The target is a RidA family protein from Pseudomonadota. Its binding site is a largely helical surface, mixing nonpolar and charged side chains, beside a loop at the start of the chain.

Target sequence: HPSPDVKVQTAKVLEKIDGFLEQAGIDKTRLVSAQVWLADIARDFAGMNEVWDAWVPAGHAPARATVEAKLAAPHLLVEIAVVAAQR

The binder is a nanobody of 124 residues, which starts as: QVQLVETGGGLVQPGGSLRLSCTASGFTFKKYDMNWVRQAPGKGLEWLSLILTTAGVTSYADSVKGRFTISRDNAKNTLYLQMNSLQPDDTAVYFCARSNPDSDDPYSLNKAHWGQGTQVTVSS

Predicted complex (target, then binder):
């Protein structure tokens, strides 16, 4: 039984965000802001950033805040919400 | 029909290295998360490593972290496991497995497709 991994979870969340943007007819260059919540920021900030930084388009980084929070379930390490500009 | 065929197993001395290959057919390989799993004699299945569809994101069991490296070549429909610093405890049948496409959890191997396995024996 594998342990949760923040890089895997971050990648899967970002894949879902890409899918939502595609359904809206836009892409991640239209992102304005992002909020990242980590269950354990000291442990997982670097791993989340590794995946996030590879995903963010050059010159189009959204404003981002990252904080620690108790998440909805013990296996969840990261949650991400984004705001994108329309059309 | 989904097929996964592992090759590259064999007998190796302690401290040695092997590279396993898993050739996939019957599905769009690049769209699936892939795993390596092993079963030692008389023991249950042990998950070893995961690689997501984006080849830059990998995960490893603590027992193999630092010694094993998972990789994939989507152009060749092939998954790899580079195994270094092998010890007798690594003796097992090694399987590649395609993650369950109906699960949001890439670690979920319920209803996963499995290969036939390849035997790795580490002995002097």
């Amino acid at each position: 039984h594998p342990s949760p991994d923040v890089k895997v979870q971050t990648a899967k969340v970002l894949e879902k965000i890409d899918g939502f943007l595609e359904q809206a007819g836009i892409d991640k260059t239209r992102l304005v802001s992002a909020q990242v919540w980590l269950a354990d920021i000291a442990r997982d900030f670097a791993g989340m950033n590794e995946v996030w930084d590879a995903w963010v388009p050059a010159g189009h980084a959204p404003a981002r805040a990252t904080v620690e929070a108790k998440l909805a379930a013990p296996h969840l390490l990261v949650e991400i919400a984004v705001v994108a500009a329309q059309r | 029909q989904v097929q996964l065929v592992e090759t590259g197993g064999g007998l190796v001395q302690p401290g040695g290295s092997l590279r396993l290959s898993c050739t996939a057919s019957g599905f769009t390989f690049k769209k699936y998360d892939m795993n390596w799993v092993r079963q030692a004699p008389g023991k249950g299945l042990e998950w070893l490593s995961l690689i997501l569809t984006t080849a830059g994101v990998t995960s490893y069991a603590d027992s193999v972290k630092g010694r094993f490296t998972i990789s994939r070549d989507n152009a060749k429909n092939t998954l790899y496991l580079q195994m270094n610093s092998l010890q007798p405890d690594d003796t097992a049948v090694y399987f590649c497995a395609r993650s369950n496409p109906d699960s949001d959890d890439p670690y979920s191997l319920n209803k996963a497709h499995w290969g036939q396995g390849t035997q790795v024996t580490v002995s002097s």

Residues are numbered sequentially along each chain, not by an antibody scheme. All structures and outcomes here come from computation, not from experiment.

In the starting design, binder L50, L52 and V57 of the CDR2 loop gather around target V8, with L52 also reaching target K12 and V57 target A11. Binder D33 in CDR1 and D104 in CDR3 form salt bridges with target K12 and K16, respectively, and binder S59 hydrogen-bonds to target D5. In CDR3, P106 rests on target K12 and Y107 on target P2 and V8. Framework W47 also meets target P2.

Problem: In the model, do S59R and Y107L together tighten or loosen the complex?

Solution: They loosen it, and no reliable pose emerges. The long arginine replaces a serine bonded to target D5, while leucine offers less surface than tyrosine to target P2 and V8. Either change could be responsible, and neither is kept.

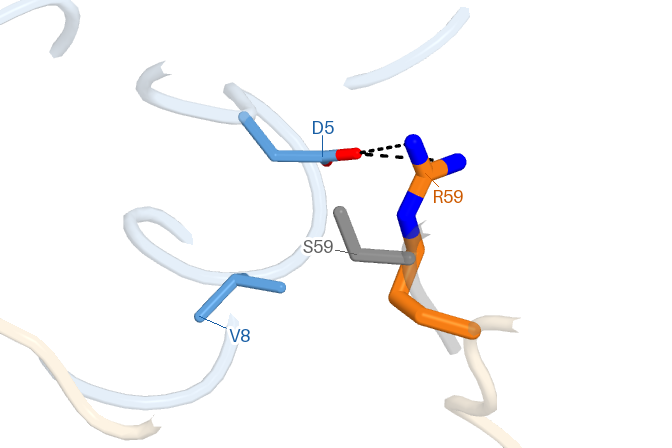
S59R near target D5 and V8, with the old side chain gray, the new one orange and target residues blue. These views use one predicted model apiece and draw its polar contacts as dashes; the description keeps to bonds found in a majority of the models.

Problem: Would a variant with L52F and A55L, both in CDR2, outcompete the starting design?

Solution: Yes, by a wide predicted margin, and it becomes the best design so far. Binder F52 keeps target V8 and K12 and adds A11 and E15. Binder L55 reaches target A11, A54 and W55, where alanine made no lasting contact. The added nonpolar burial plausibly outweighs the losses, which include the salt bridge from binder D33 and the hydrogen bond from S59.

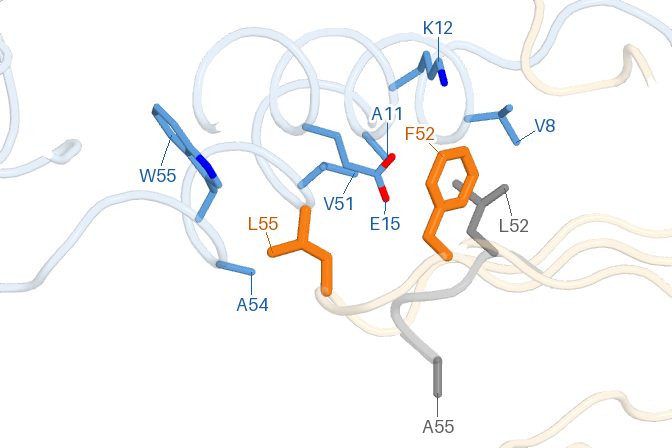
L52F and A55L with target V8, A11, K12, E15, A54 and W55.

Problem: Is F52L with N110D a gain, a loss or neutral for predicted binding?

Solution: Neutral, so neither change is adopted. Leucine gives up target A11 and E15, but binder T54 picks up both, and the salt bridge from binder D33 returns. Position 110 in CDR3 makes no stable contact either way. This suggests that the earlier gain does not depend on phenylalanine.

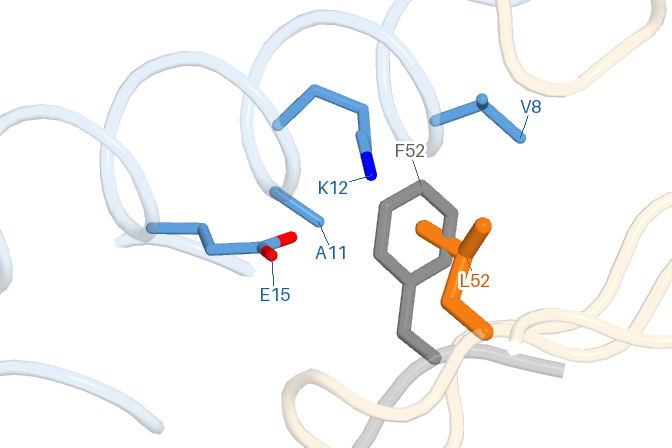
F52L with target V8, A11, K12 and E15.

Problem: How are P101G and Y107K, both in CDR3, predicted to affect complex formation?

Solution: It is strongly disfavoured, and the model cannot place the binder with confidence. Binder P101 only grazed target K12, whereas Y107 lay against target H1, P2 and V8. Lysine may suit that largely nonpolar patch poorly, and glycine may slacken the loop.

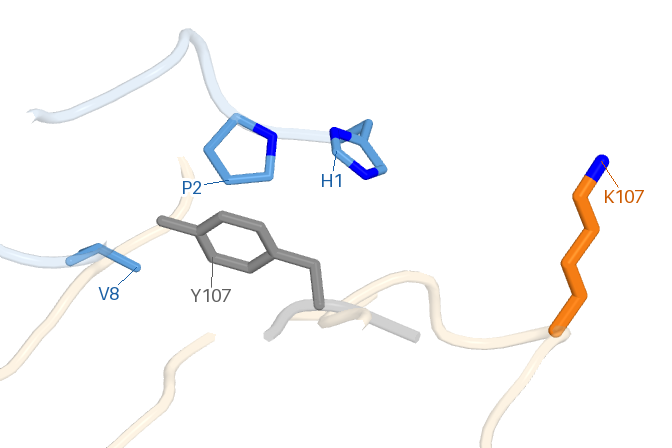
Y107K, laid onto the earlier design's pose, with target H1, P2 and V8.

Problem: Would the D105H variant bind less well than the best design so far?

Solution: Yes, less well, according to the prediction. This CDR3 residue trades a faint touch on target H1 for one on K12. Meanwhile binder L55 loses target A11, A54 and W55, so the cost may arise indirectly, in another loop.

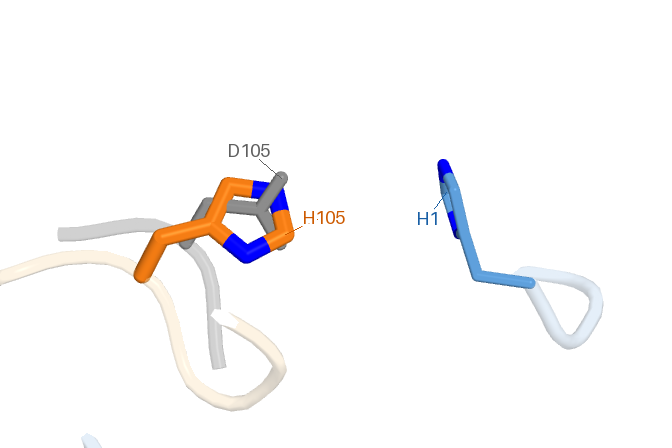
D105H beside target H1.

Problem: Do T53H, V57Y and P106F tighten or loosen the modelled complex?

Solution: They loosen it greatly, leaving no dependable pose. Binder T53 had a hydrogen bond to target E15, V57 sat against target V8, A11 and V51, and P106 against target V8 and K12. Three bulkier rings probably crowd this close fit, though their effects cannot be separated.

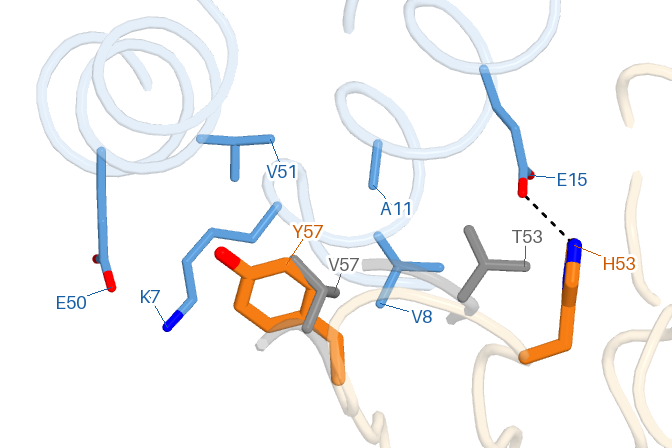
V57Y and T53H with target K7, V8, A11, E15, E50 and V51.

Problem: Would a variant with P101A and Y107G outcompete the best design so far?

Solution: No, it is expected to lose heavily, and its placement is uncertain. Glycine leaves nothing to cover target H1, P2 and V8, while alanine removes a proline that may brace CDR3. A different pair of residues at these two positions thus also fares badly.

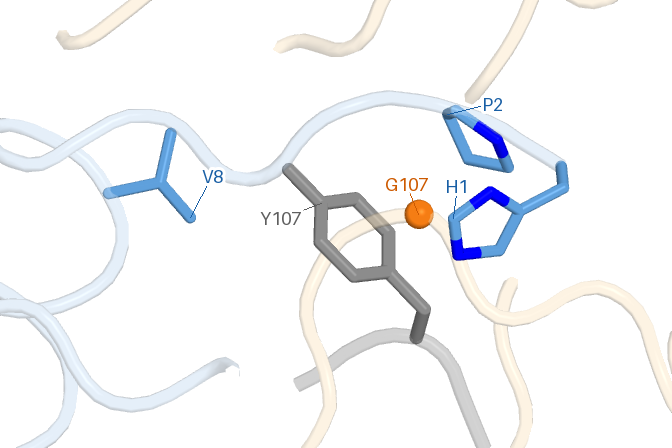
Y107G with target H1, P2 and V8.

Problem: Do F52I and D105T amount to a gain, a loss or no difference in predicted binding?

Solution: A loss. Binder I52 holds target A11 and K12 but not V8 or E15, and T105 makes no lasting contact. The binder shifts, and its L55 leaves target A11, although D33 regains its salt bridge. Isoleucine branches close to the backbone and may fit less well here, but D105T could also contribute.

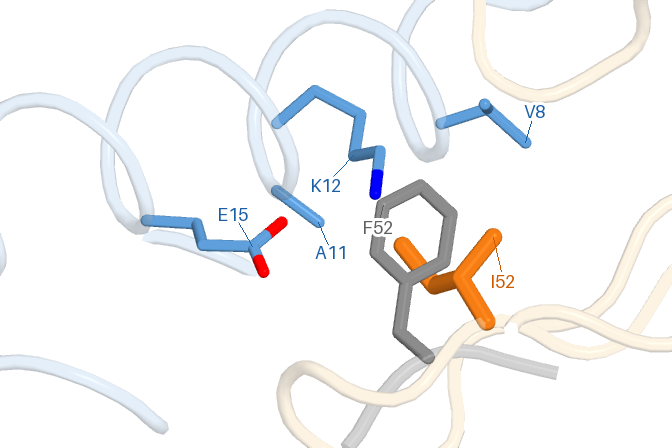
F52I with target V8, A11, K12 and E15.

Problem: What do L55V and D105S do to complex formation?

Solution: It is predicted to be disfavoured. Binder L55 lay against target A11, A54 and W55, but the shorter valine merely brushes A54, and binder S105 has no steady partner. A new salt bridge from binder K31 to target E22 does not rescue the variant. Lost nonpolar reach is a plausible cause.

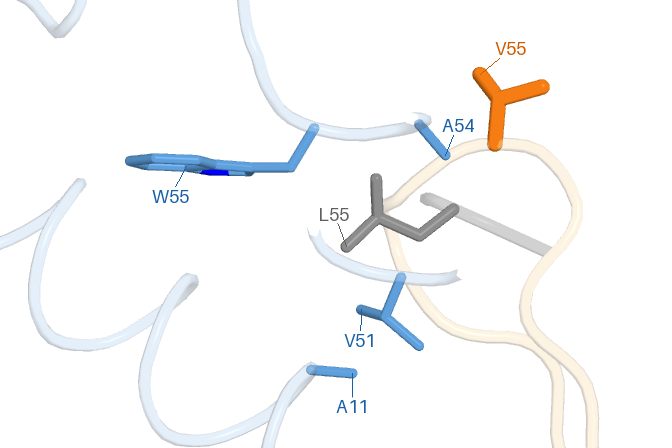
L55V with target A11, V51, A54 and W55.

Problem: Would a variant with the CDR2 changes F52L, T54I and T58P bind less well than the best design so far?

Solution: No, it is predicted to bind better, and all three changes carry forward. Where threonine had no stable contact, binder I54 meets target A11, L14 and E15. Binder L52 covers target V8 and K12, while P58 only skims target D5 and V8. Binder D33 and S59 recover their bonds to target K12 and D5, V57 exchanges target V51 for K7, and L55 leaves target A11. The isoleucine's nonpolar packing is an attractive explanation, but this variant does not isolate it.

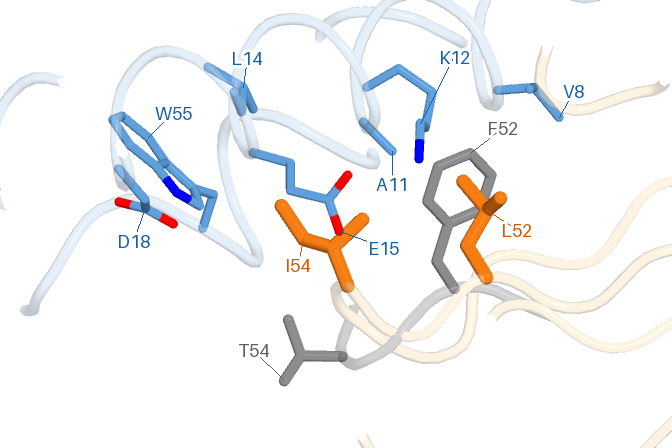
F52L and T54I with target V8, A11, K12, L14 and E15.

Problem: In the model, do D33R and I54P tighten or loosen the complex?

Solution: They loosen it severely, and no trustworthy pose remains. Arginine puts a positive charge where aspartate paired with target K12. Proline replaces the side chain covering target A11, L14 and E15 and may distort CDR2. Both could hurt.

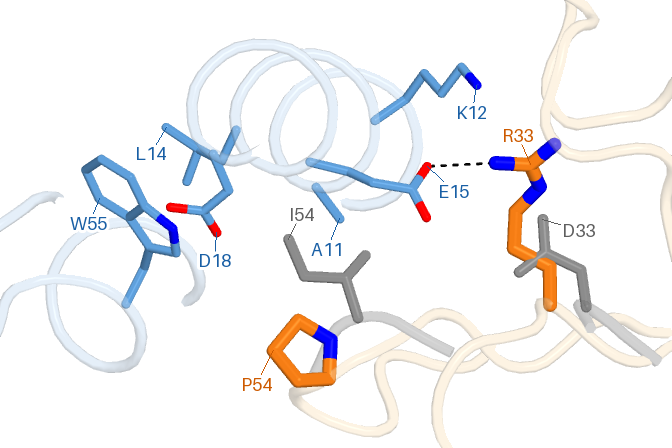
D33R and I54P with target A11, K12, L14 and E15.

Problem: Would the T53A variant outcompete the best design so far?

Solution: Yes, the prediction is that it would, and T53A is kept. This CDR2 threonine had a hydrogen bond to target E15, which alanine hardly touches, and binder S59 also loses its bond to target D5. The contacts do not explain the improvement, but they show that a modelled hydrogen bond need not be worth preserving.

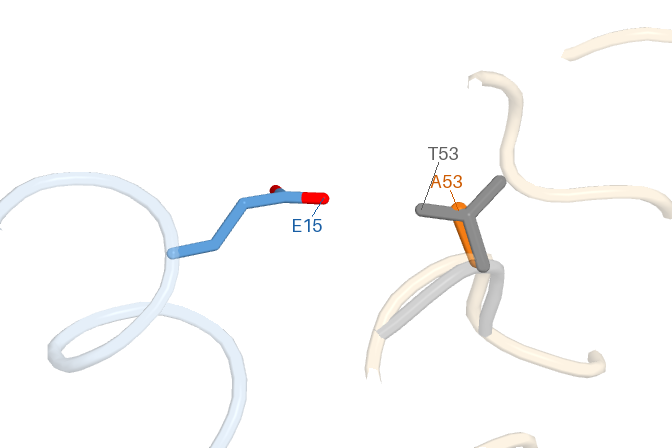
T53A beside target E15.

Problem: For predicted binding, is T28K with L55V a gain, a loss or neutral?

Solution: A large loss. Binder V55 still meets target A54 and W55, and position 28 in CDR1 has no lasting contact before or after, so the contacts leave the drop unexplained. Both variants with valine at binder position 55 fare worse, though each carries a second change.

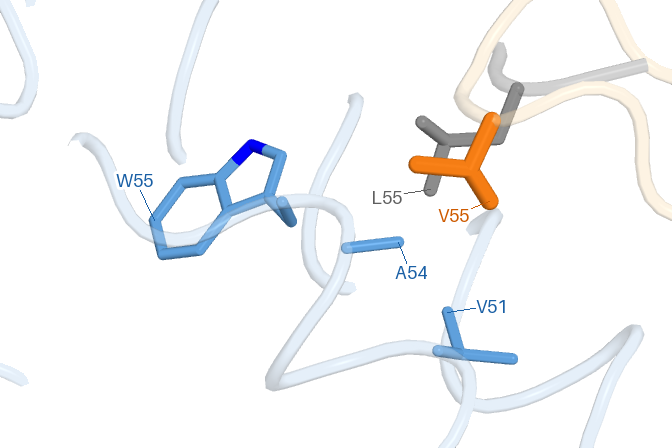
L55V with target V51, A54 and W55.

Problem: What is the predicted effect of L52W, I54Y and V57W on complex formation?

Solution: It is strongly disfavoured, with no convincing pose. The three aliphatic side chains covered a stretch of target helix from K7 to E15. Phenylalanine was tolerated at binder position 52, but three large aromatics at once probably exceed the available room.

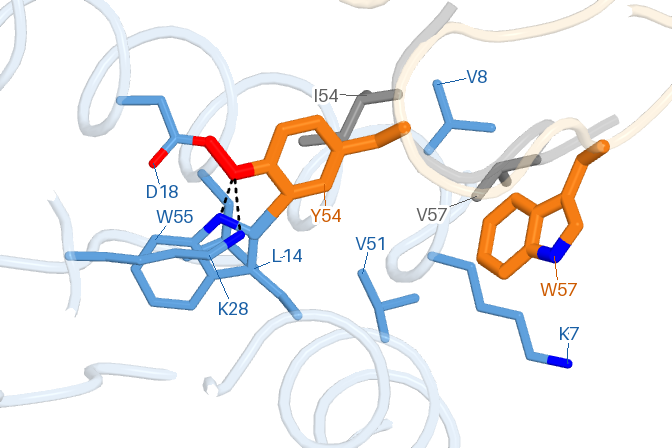
I54Y and V57W with target K7, V8, L14, D18, V51 and W55.

Problem: Would a variant with L52E and Y107G bind less well than the best design so far?

Solution: Yes, far less well in the model, which finds no settled arrangement. Binder L52 touched target V8 and K12, and Y107 touched target P2 and V8. Glutamate could in principle pair with that lysine, but the two changes strip nonpolar cover from target V8, a likely cost.

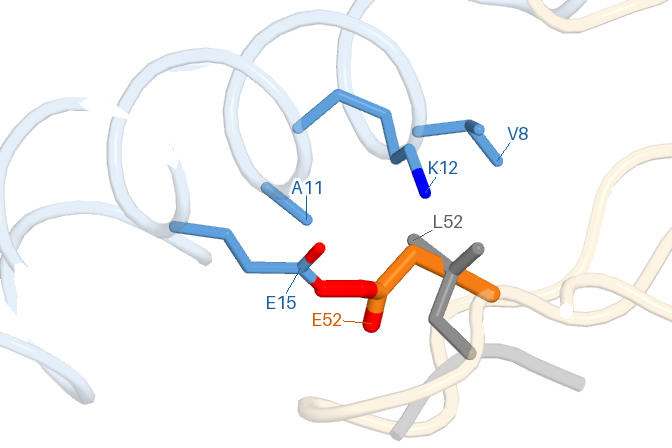
L52E with target V8, A11, K12 and E15.

Problem: Does I54K tighten or loosen the modelled complex?

Solution: It loosens it greatly. Lysine still lies against target E15, without forming a salt bridge, and loses target A11 and L14. Neighbouring binder L55 trades target A54 for A11 and E15. As a single change, this is good evidence that binder position 54 prefers a nonpolar side chain to a positive one, despite the acid nearby.

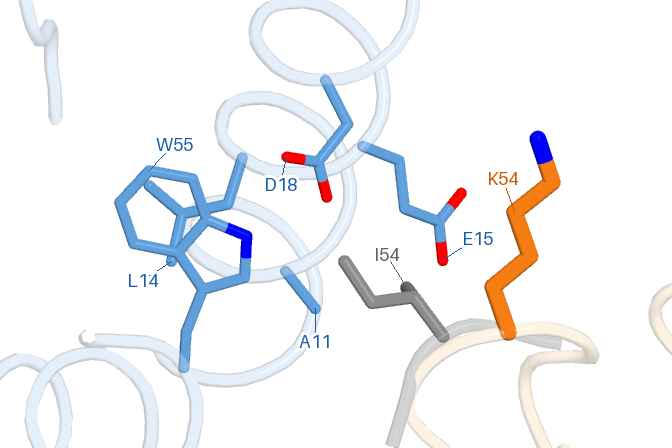
I54K with target A11, L14, E15, D18 and W55.

Problem: Would the K111G variant outcompete the best design so far?

Solution: Plausibly not; they look evenly matched in the prediction, and the change is not kept. Neither residue at this CDR3 position holds a contact with the target, which fits the lack of effect.

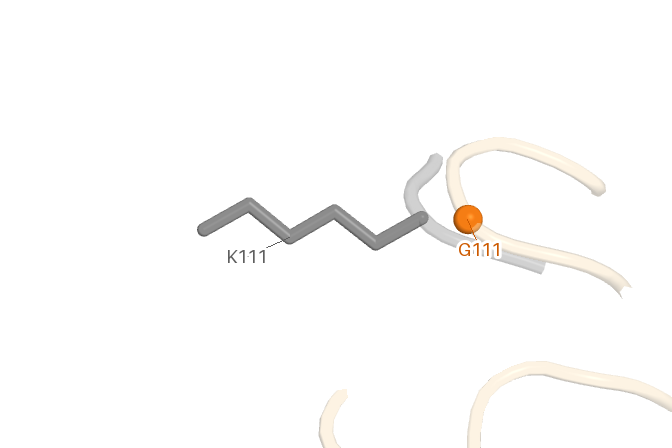
K111G, with no target residue close enough to be drawn.

Problem: Should P106H with Y107G be labelled a gain, a loss or neutral for predicted binding?

Solution: A large loss. Binder H106 keeps target V8 but loses K12, while G107 loses target V8 and scarcely reaches P2. Every variant that replaces binder Y107 does worse, which suggests that its ring matters, although it is never changed alone.

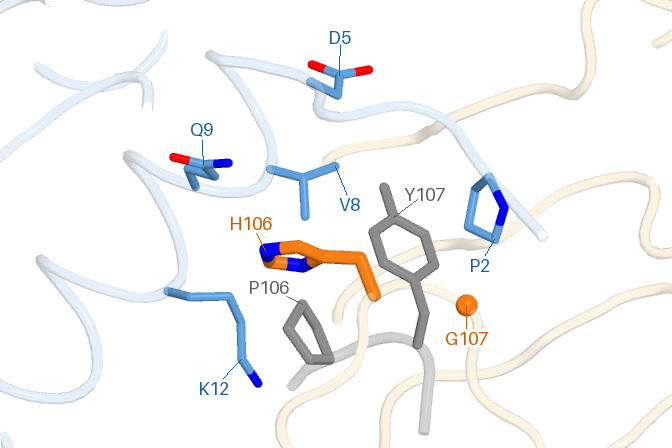
P106H and Y107G with target P2, D5, V8, Q9 and K12.

Problem: How does D33W affect complex formation?

Solution: It is predicted to be strongly disfavoured. Tryptophan touches target V8, A11, K12 and E15 and even hydrogen-bonds to E15. However, the salt bridge to target K12 disappears, binder L52 loses that same lysine, and binder I54 loses target L14 and E15. The large ring seems to displace interactions worth more than its own.

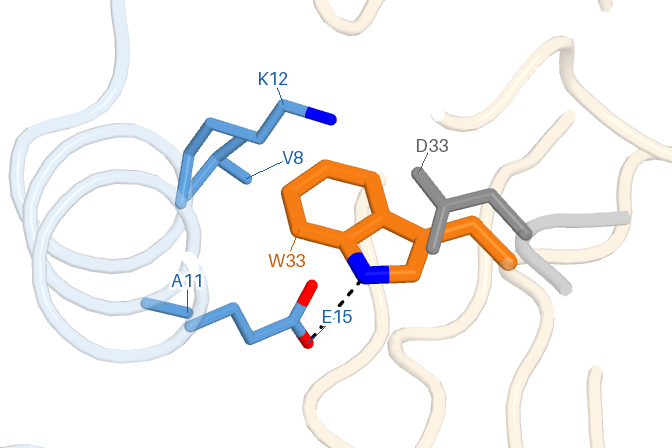
D33W with target V8, A11, K12 and E15.

The best design overall carries T53A, T54I, A55L and T58P, with position 52 back at its original leucine. It is predicted to bind far better than the start, with a confidently modelled interface.

Final sequence: QVQLVETGGGLVQPGGSLRLSCTASGFTFKKYDMNWVRQAPGKGLEWLSLILAILGVPSYADSVKGRFTISRDNAKNTLYLQMNSLQPDDTAVYFCARSNPDSDDPYSLNKAHWGQGTQVTVSS

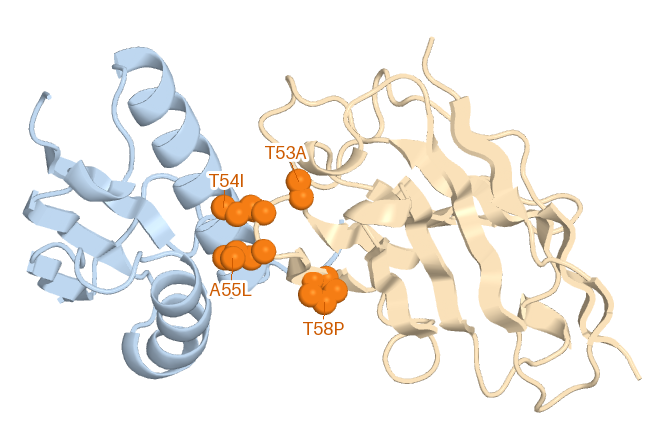
The whole final complex, with the target pale blue, the binder pale orange and side chains that differ from the start as orange spheres.

Against this target, the predictions favour a CDR2 surface of medium-sized nonpolar side chains. Binder L52 covers target V8 and K12, I54 covers target A11, L14 and E15, L55 reaches target A54 and W55, and V57 meets target K7, V8 and A11. Phenylalanine also serves at binder position 52, and alanine is preferred to threonine at 53. Binder P58 accompanies an improvement, but its own contribution is unknown.

Around this core, the favoured design keeps binder P106 against target V8 and K12, and the aromatic rings of binder Y107 and W47 against target P2. The acidic binder residues D33 and D104 pair with target K12 and K16, though W47 and D104 are never varied.

The predictions argue against lysine at binder position 54 and tryptophan at 33, and for keeping D105 despite its slight contact. Less directly, they discourage shortening binder L55, putting a charge at 52, removing the ring of Y107 or adding several bulky aromatics together.